Fitting a nanobody to a fungal UBC domain

A stretch of helix and a nearby loop form the surface this nanobody covers on its target, a UBC core domain-containing protein from sordariomyceta. The helix mixes hydrophobic, polar and positively charged side chains, while the loop carries a run of aspartates. All structures and binding outcomes here are computed predictions, and experiments could tell a different story.

The target sequence: MTKHLQRRLLRDITELQQEPYPSVSLHTRDDDLRRACLVLRPEGWMPMHTTVIFVDRYPLVAPQIMMNTVVNHPNVIGSYICASVLNTFEGYTPSYTLKGIAIQMLSFFNS

The starting nanobody: DVQLVESGGGLVQPGGSLRLSCAASESIFRGNTMAWYRQGPGEQRELVAVILVGGSTFYADSVKGRFTISRDNAKNMVYLLMSNLRPEDTAVYYCNRLFGSPWGQGTQVTVSS

The predicted pose of the binder on its target:
Amino acid sequence: MTKHLQRRLLRDITELQQEPYPSVSLHTRDDDLRRACLVLRPEGWMPMHTTVIFVDRYPLVAPQIMMNTVVNHPNVIGSYICASVLNTFEGYTPSYTLKGIAIQMLSFFNS
Amino acid sequence: DVQLVESGGGLVQPGGSLRLSCAASESIFRGNTMAWYRQGPGEQRELVAVILVGGSTFYADSVKGRFTISRDNAKNMVYLLMSNLRPEDTAVYYCNRLFGSPWGQGTQVTVSS
């Protein structure tokens, strides 16, 4: 892992843990910056546990976010979340941090 | 106002152990990811170990398996247990919140061979 990617991942993780956003929590494992558990608690839903995987070209390429909770939503197919903010060629922009992405996902599920 | 005080450095033989301590002000420590950095002679300061708010730890490859970072949230203390020390670990060691400033004076670790 490059030092630039390491620095960005530490910054993203620290931002969300030090300045928590309501209904979002982030859990990490020892010695694994590329994978985290992101828990979203959109109003009206059971807590949604997701796995976040940062690919080598992050932040130029969106992280992979997989749903681990059984969610009855037309844009959630098994573990796949069909959301433009998660698509590098649609709504994702490298200016999003992980916190920014999480906020957009909460909005995606809130009605 | 003294915000960061590193201690526990010293002269040690290769293979030896040291335990570094860092007393941080509440404003630097509370709710923040904490880290140890080191700066060798003529080198830039480098990240050595990180302990996140949630307790997860990350280490530079050069120290993984030999160093252990820990924190005491009640006392605003951060520790670095260094084992199996090598001459290349010789540096001034600094603690801070991750990506923070300003810096303390650091504590010198010298591994003589």

Numbering runs sequentially along each chain, with no antibody scheme. At the start, the binder's CDR1 meets target T14 and Q18, CDR2 reaches from the helix to the loop at T28 to L33, and CDR3 lies against R7, L10 and R11. Each mutant is built from and compared with the best sequence so far, the working design.

Would a mutant with F to R at position 99 outcompete the starting nanobody? No, it is predicted to lose badly. In CDR3, binder F99 rests against target R7, L10 and R11, but with arginine no reliable binding pose emerges. The substitution probably costs hydrophobic contact with L10 while placing a positive charge between like charges.

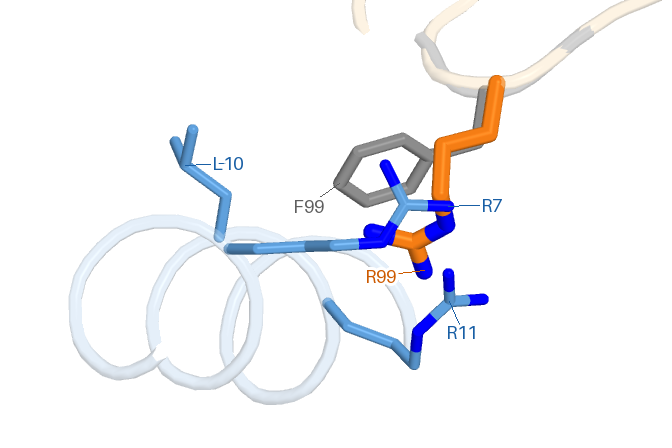
F to R at position 99 is overlaid on the earlier pose, with the old side chain gray, the new one orange, and target R7, L10 and R11 blue. Only one of the repeated predictions is pictured each time, with dashes for its possible hydrogen bonds; some don't hold up in repeat predictions, and the text doesn't count them.

Take S to A at position 56: does binding drop? Yes, predicted binding drops steeply. Binder S56, in CDR2, hydrogen bonds to the side chain and backbone of target T28. Alanine lacks the hydroxyl, and the mutant cannot be placed with confidence, suggesting that this small polar group helps anchor CDR2.

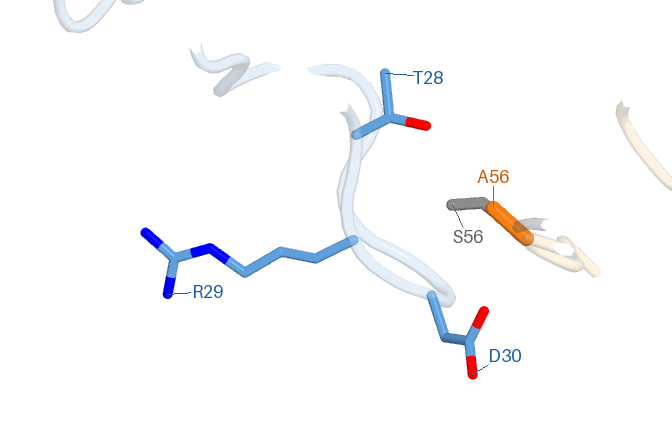
S to A at position 56 is overlaid on the earlier pose beside target T28, R29 and D30.

Does F to D at position 58 reduce affinity? Yes, modelled affinity falls sharply. Binder F58, in CDR2, lies against target D31, D32 and L33, whereas the mutant has no dependable pose. Aspartate gives up the ring's broad surface and is likely repelled by the acidic loop.

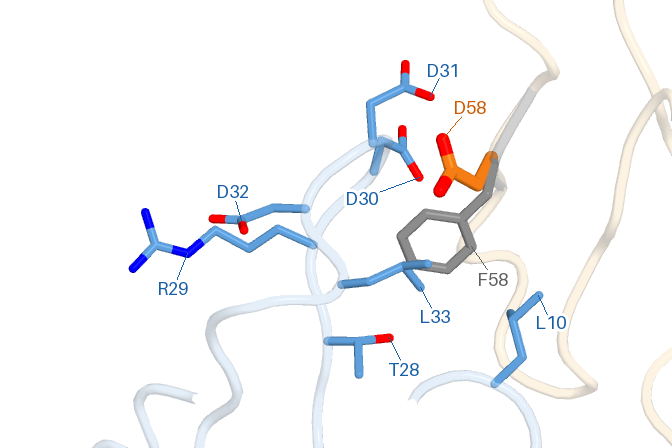
F to D at position 58 is overlaid on the earlier pose near target D31, D32 and L33.

Does L to F at position 52 leave binding intact? Yes, and it is predicted to improve it. In CDR2, leucine contacts only target I13, while phenylalanine also reaches L10 and L33, apparently filling a hydrophobic patch between helix and loop. Nearby, binder F58 trades target D31 and D32 for M1 and Q6, and binder S56 loses its hydrogen bond to the T28 backbone. This becomes the working design.

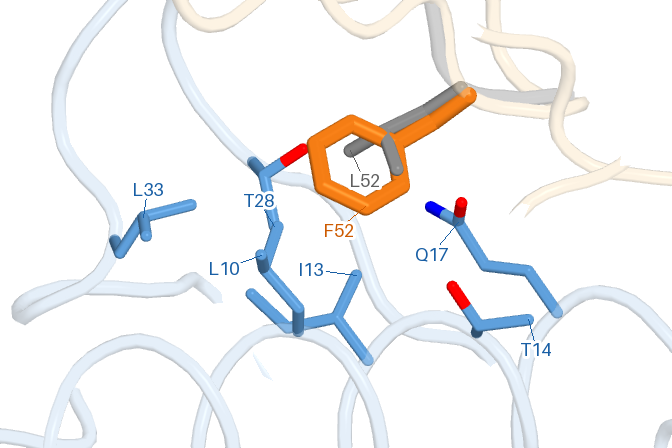
L to F at position 52 is shown with target L10, I13 and L33.

Do T to N at position 33 and F to L at position 58 give the target a stronger partner? No, a much weaker one is predicted. Binder T33, in CDR1, hydrogen bonds to target T14 and, through its backbone, to Q18, while binder F58 contacts target M1, Q6 and L33. The mutant's placement is uncertain, and either substitution could be responsible.

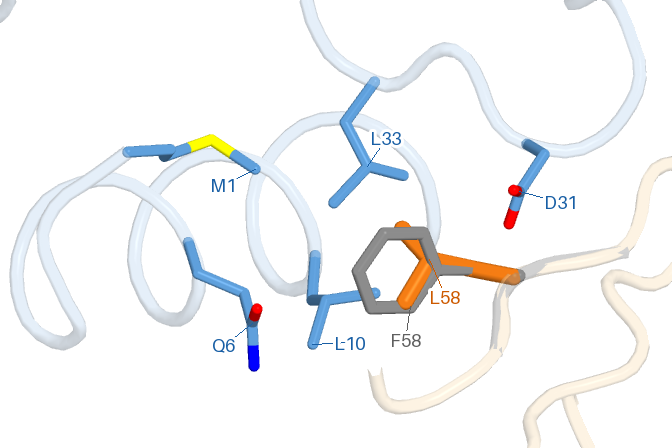
F to L at position 58 is overlaid on the earlier pose near target M1, Q6 and L33.

Would T to R at position 57 outcompete the working design? Yes, it is expected to. This CDR2 position keeps its backbone hydrogen bonds to target D30 and D31. Threonine's side-chain hydrogen bond to D30 gives way to a salt bridge and close packing, so positive charge seems well suited to this acidic spot. The substitution is carried forward.

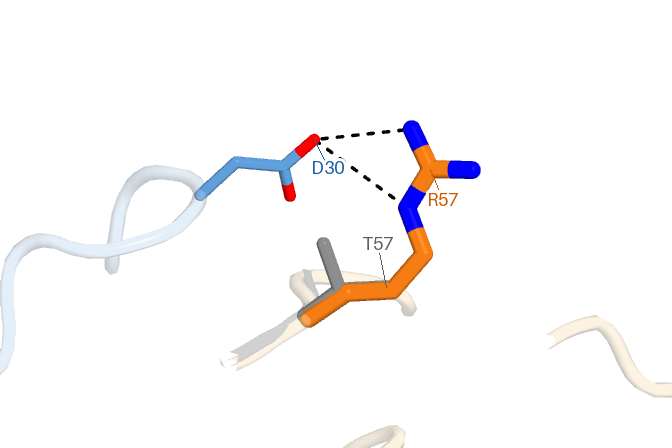
T to R at position 57 is shown with target D30.

With T to L at position 33 and F to S at position 99, does binding drop? Yes, computed binding drops a long way, leaving no trustworthy pose. Leucine cannot reproduce threonine's hydrogen bond to target T14, and serine offers little to replace the ring against target R7, L10 and R11. Both losses may matter, but their effects cannot be separated.

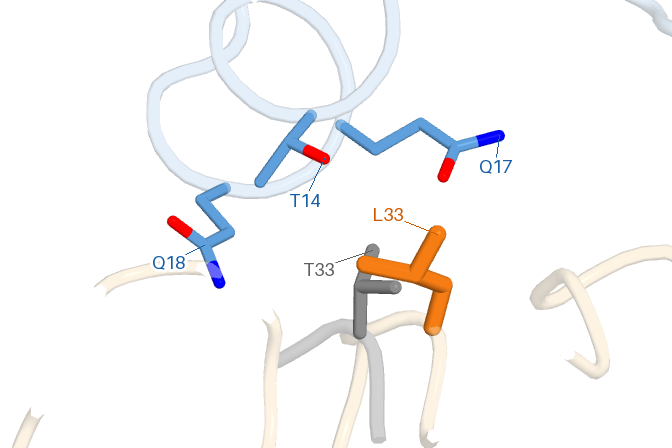
T to L at position 33 is shown with target T14, Q17 and Q18.

Does F to H at position 52 reduce affinity? Yes, predicted affinity decreases greatly. Binder F52 sits against target L10, I13 and L33, but the histidine mutant finds no convincing fit. A ring alone appears insufficient, perhaps because histidine is too polar for these hydrophobic neighbours.

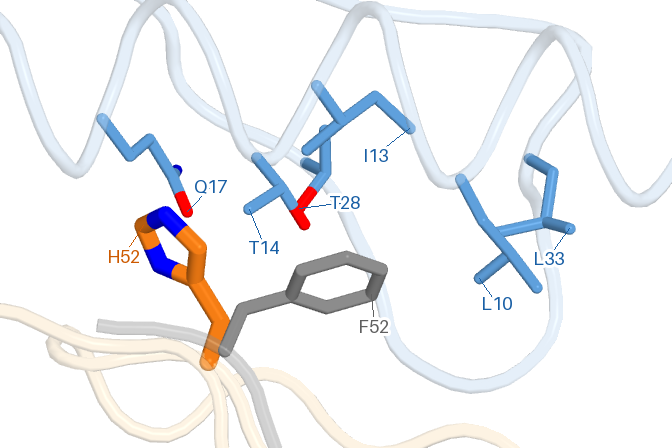
F to H at position 52 is overlaid on the earlier pose among target L10, I13 and L33.

Does F to Y at position 58 leave binding intact? Yes, predicted binding is essentially untouched. Tyrosine preserves the contacts with target M1, Q6 and L33, touches D31 and adds a hydrogen bond to Q6. These additions bring no clear benefit, possibly because the hydroxyl must give up water to make them. The working design keeps F58.

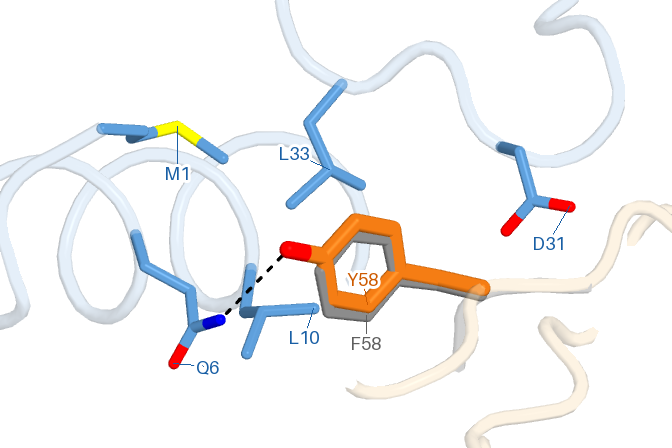
F to Y at position 58 is shown with target M1, Q6, D31 and L33.

Does L to R at position 98 give the target a stronger partner? No, the modelled partner is far weaker. Both side chains reach target L10 from CDR3, but the surroundings change. Binder T33 loses its hydrogen bond to target T14, binder V50 loses its packing against L10, and binder F99 trades target R7 for T14. The long, charged side chain seems to disturb the fit along the helix.

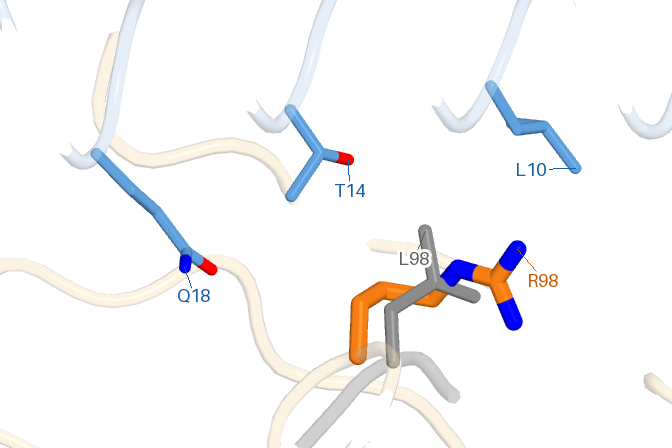
L to R at position 98 is shown with target L10, T14 and Q18.

Would V to T at position 50 with F to Y at position 52 outcompete the working design? No, it is predicted to lose by a wide margin. In CDR2, V50 touches target L10, and F52 covers target L10, I13 and L33. Each substitution brings a hydroxyl to this hydrophobic patch, which may explain why no reliable pose appears, though neither is tested alone.

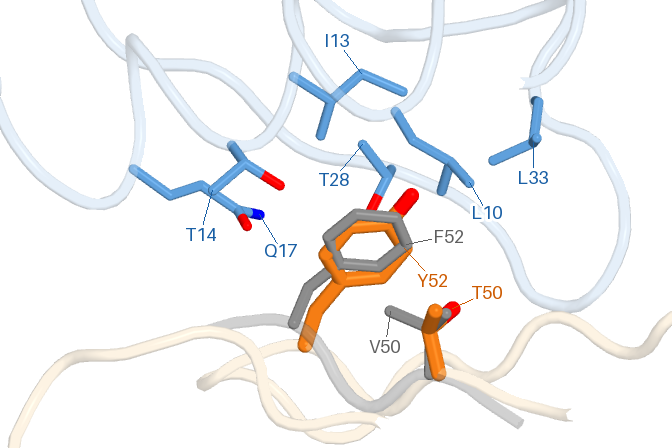
V to T at position 50 and F to Y at position 52 are shown with target L10, I13 and L33.

Consider G to R at position 31 with N to T at position 32: does binding drop? No, predicted binding climbs. In CDR1, position 31 only grazes target Q18 before and after. Position 32 stays against Q18 but loses its hydrogen bond, while binder V53 gains contact with Q18. These contacts do not clearly explain the gain or show which substitution supplies it. Both join the working design.

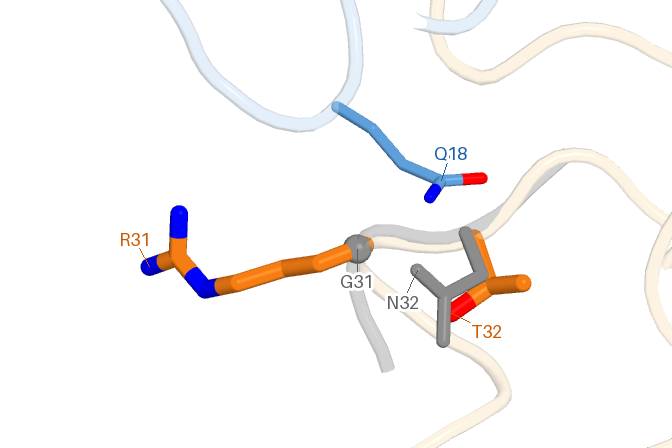
G to R at position 31 and N to T at position 32 are shown with target Q18.

Do F to L at position 52 and V to I at position 53 reduce affinity? Yes, computed affinity decreases sharply. Leucine keeps target I13 but loses L10 and L33, while isoleucine, like valine, contacts target Q17 and Q18. The backbones of binder T33 and G54 lose their hydrogen bonds to Q18 and Q17, respectively, and binder S56 regains the target T28 backbone but leaves R29. Losing the ring probably hurts, given its earlier benefit, but isoleucine may contribute.

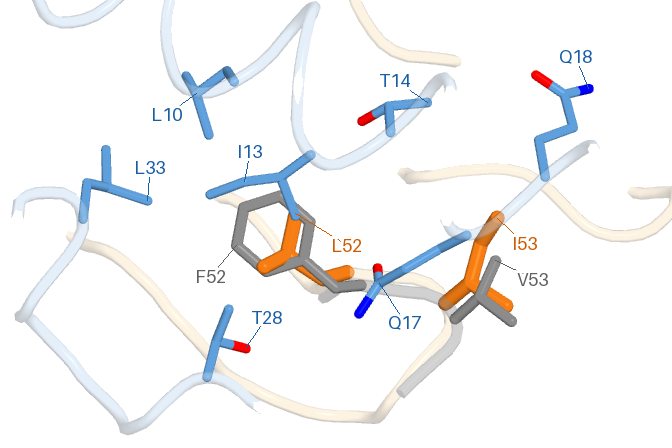
F to L at position 52 and V to I at position 53 are shown with target L10, I13, Q17, Q18 and L33.

Does F to I at position 99 leave binding intact? No, it is predicted to impair binding. Isoleucine retains contact with target R11 but misses R7 and L10. Being hydrophobic is apparently not enough here, as the ring's breadth also seems to count.

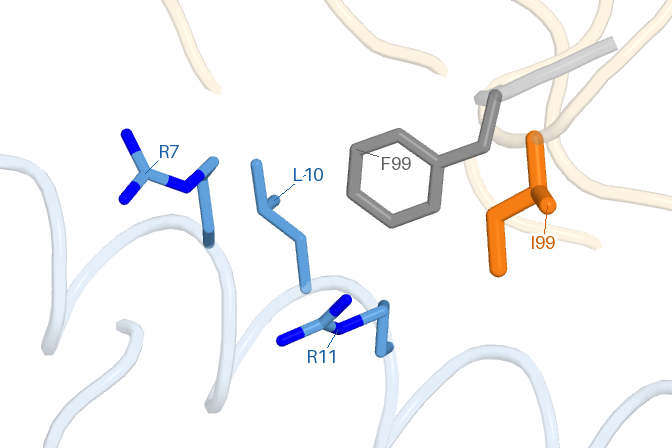
F to I at position 99 is shown with target R7, L10 and R11.

Do T to D at position 33 and F to I at position 52 make a stronger partner? No, a far weaker one is expected, and it sits in a different pose. Binder position 33 leaves target T14 and Q18 and merely brushes Y80 and N87, while position 52 exchanges its hydrophobic patch for target Y80. Either substitution, or both, may undermine the original site.

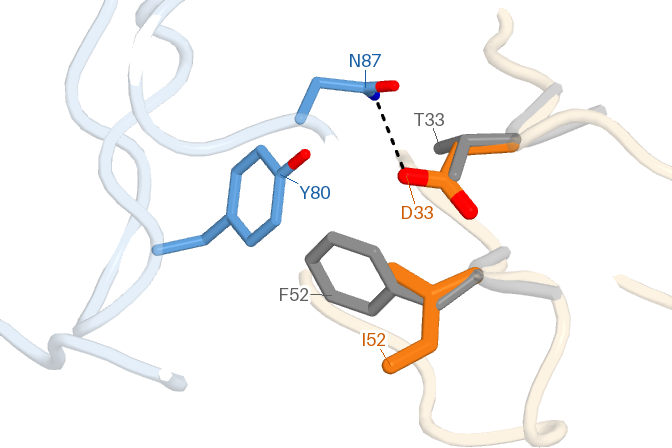
T to D at position 33 and F to I at position 52 are shown near target Y80 and N87, with the old binder overlaid on the new pose.

Would V to E at position 50 outcompete the working design? No, it is predicted to lose heavily, and its pose is unresolved. Binder V50 now makes only glancing contact with target L10, so lost packing explains little. More likely, a larger, charged side chain is costly to accommodate beside the hydrophobic patch.

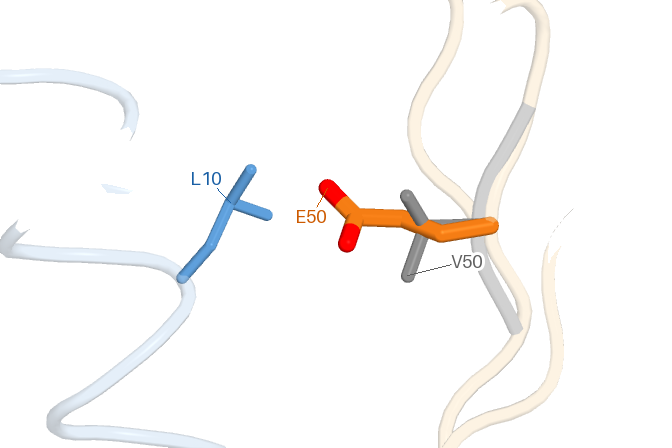
V to E at position 50 is overlaid on the earlier pose beside target L10.

The best design overall combines G to R at position 31, N to T at position 32, L to F at position 52 and T to R at position 57. It is predicted to bind far better than the starting nanobody, with a confidently modelled interface.

Its sequence: DVQLVESGGGLVQPGGSLRLSCAASESIFRRTTMAWYRQGPGEQRELVAVIFVGGSRFYADSVKGRFTISRDNAKNMVYLLMSNLRPEDTAVYYCNRLFGSPWGQGTQVTVSS

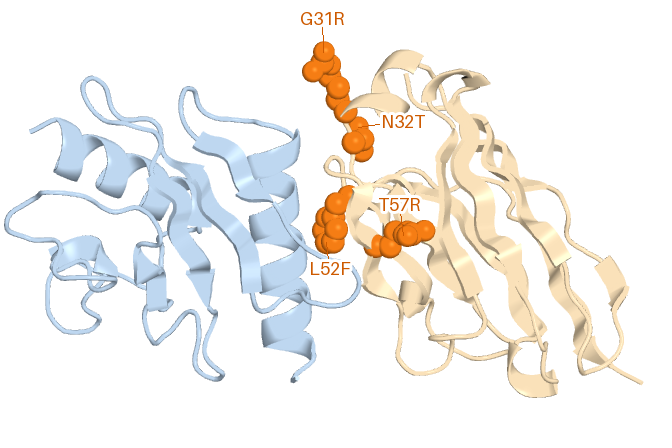
The final complex shows the target in pale blue and the binder in pale orange, with side chains that differ from the start as orange spheres.

For this target, the predictions favor aromatic rings at the heart of the interface: binder F52 against target L10, I13 and L33, binder F99 across target R7, L10 and R11, and phenylalanine or tyrosine at position 58 against target M1, Q6 and L33. Along the target's loop, they favor a hydroxyl at binder position 56 for T28 and arginine at position 57 for D30. Near target T14 and Q18, they favor binder R31 and T32 as a pair, along with the hydrogen-bonding T33, although that residue is never changed alone.

The predictions argue against charge at binder positions 50, 98 and 99, where the hydrophobic originals fare better beside target L10, and against an acid at position 58 facing the aspartate loop. They also disfavor trading the rings at positions 52 and 99 for smaller or more polar side chains.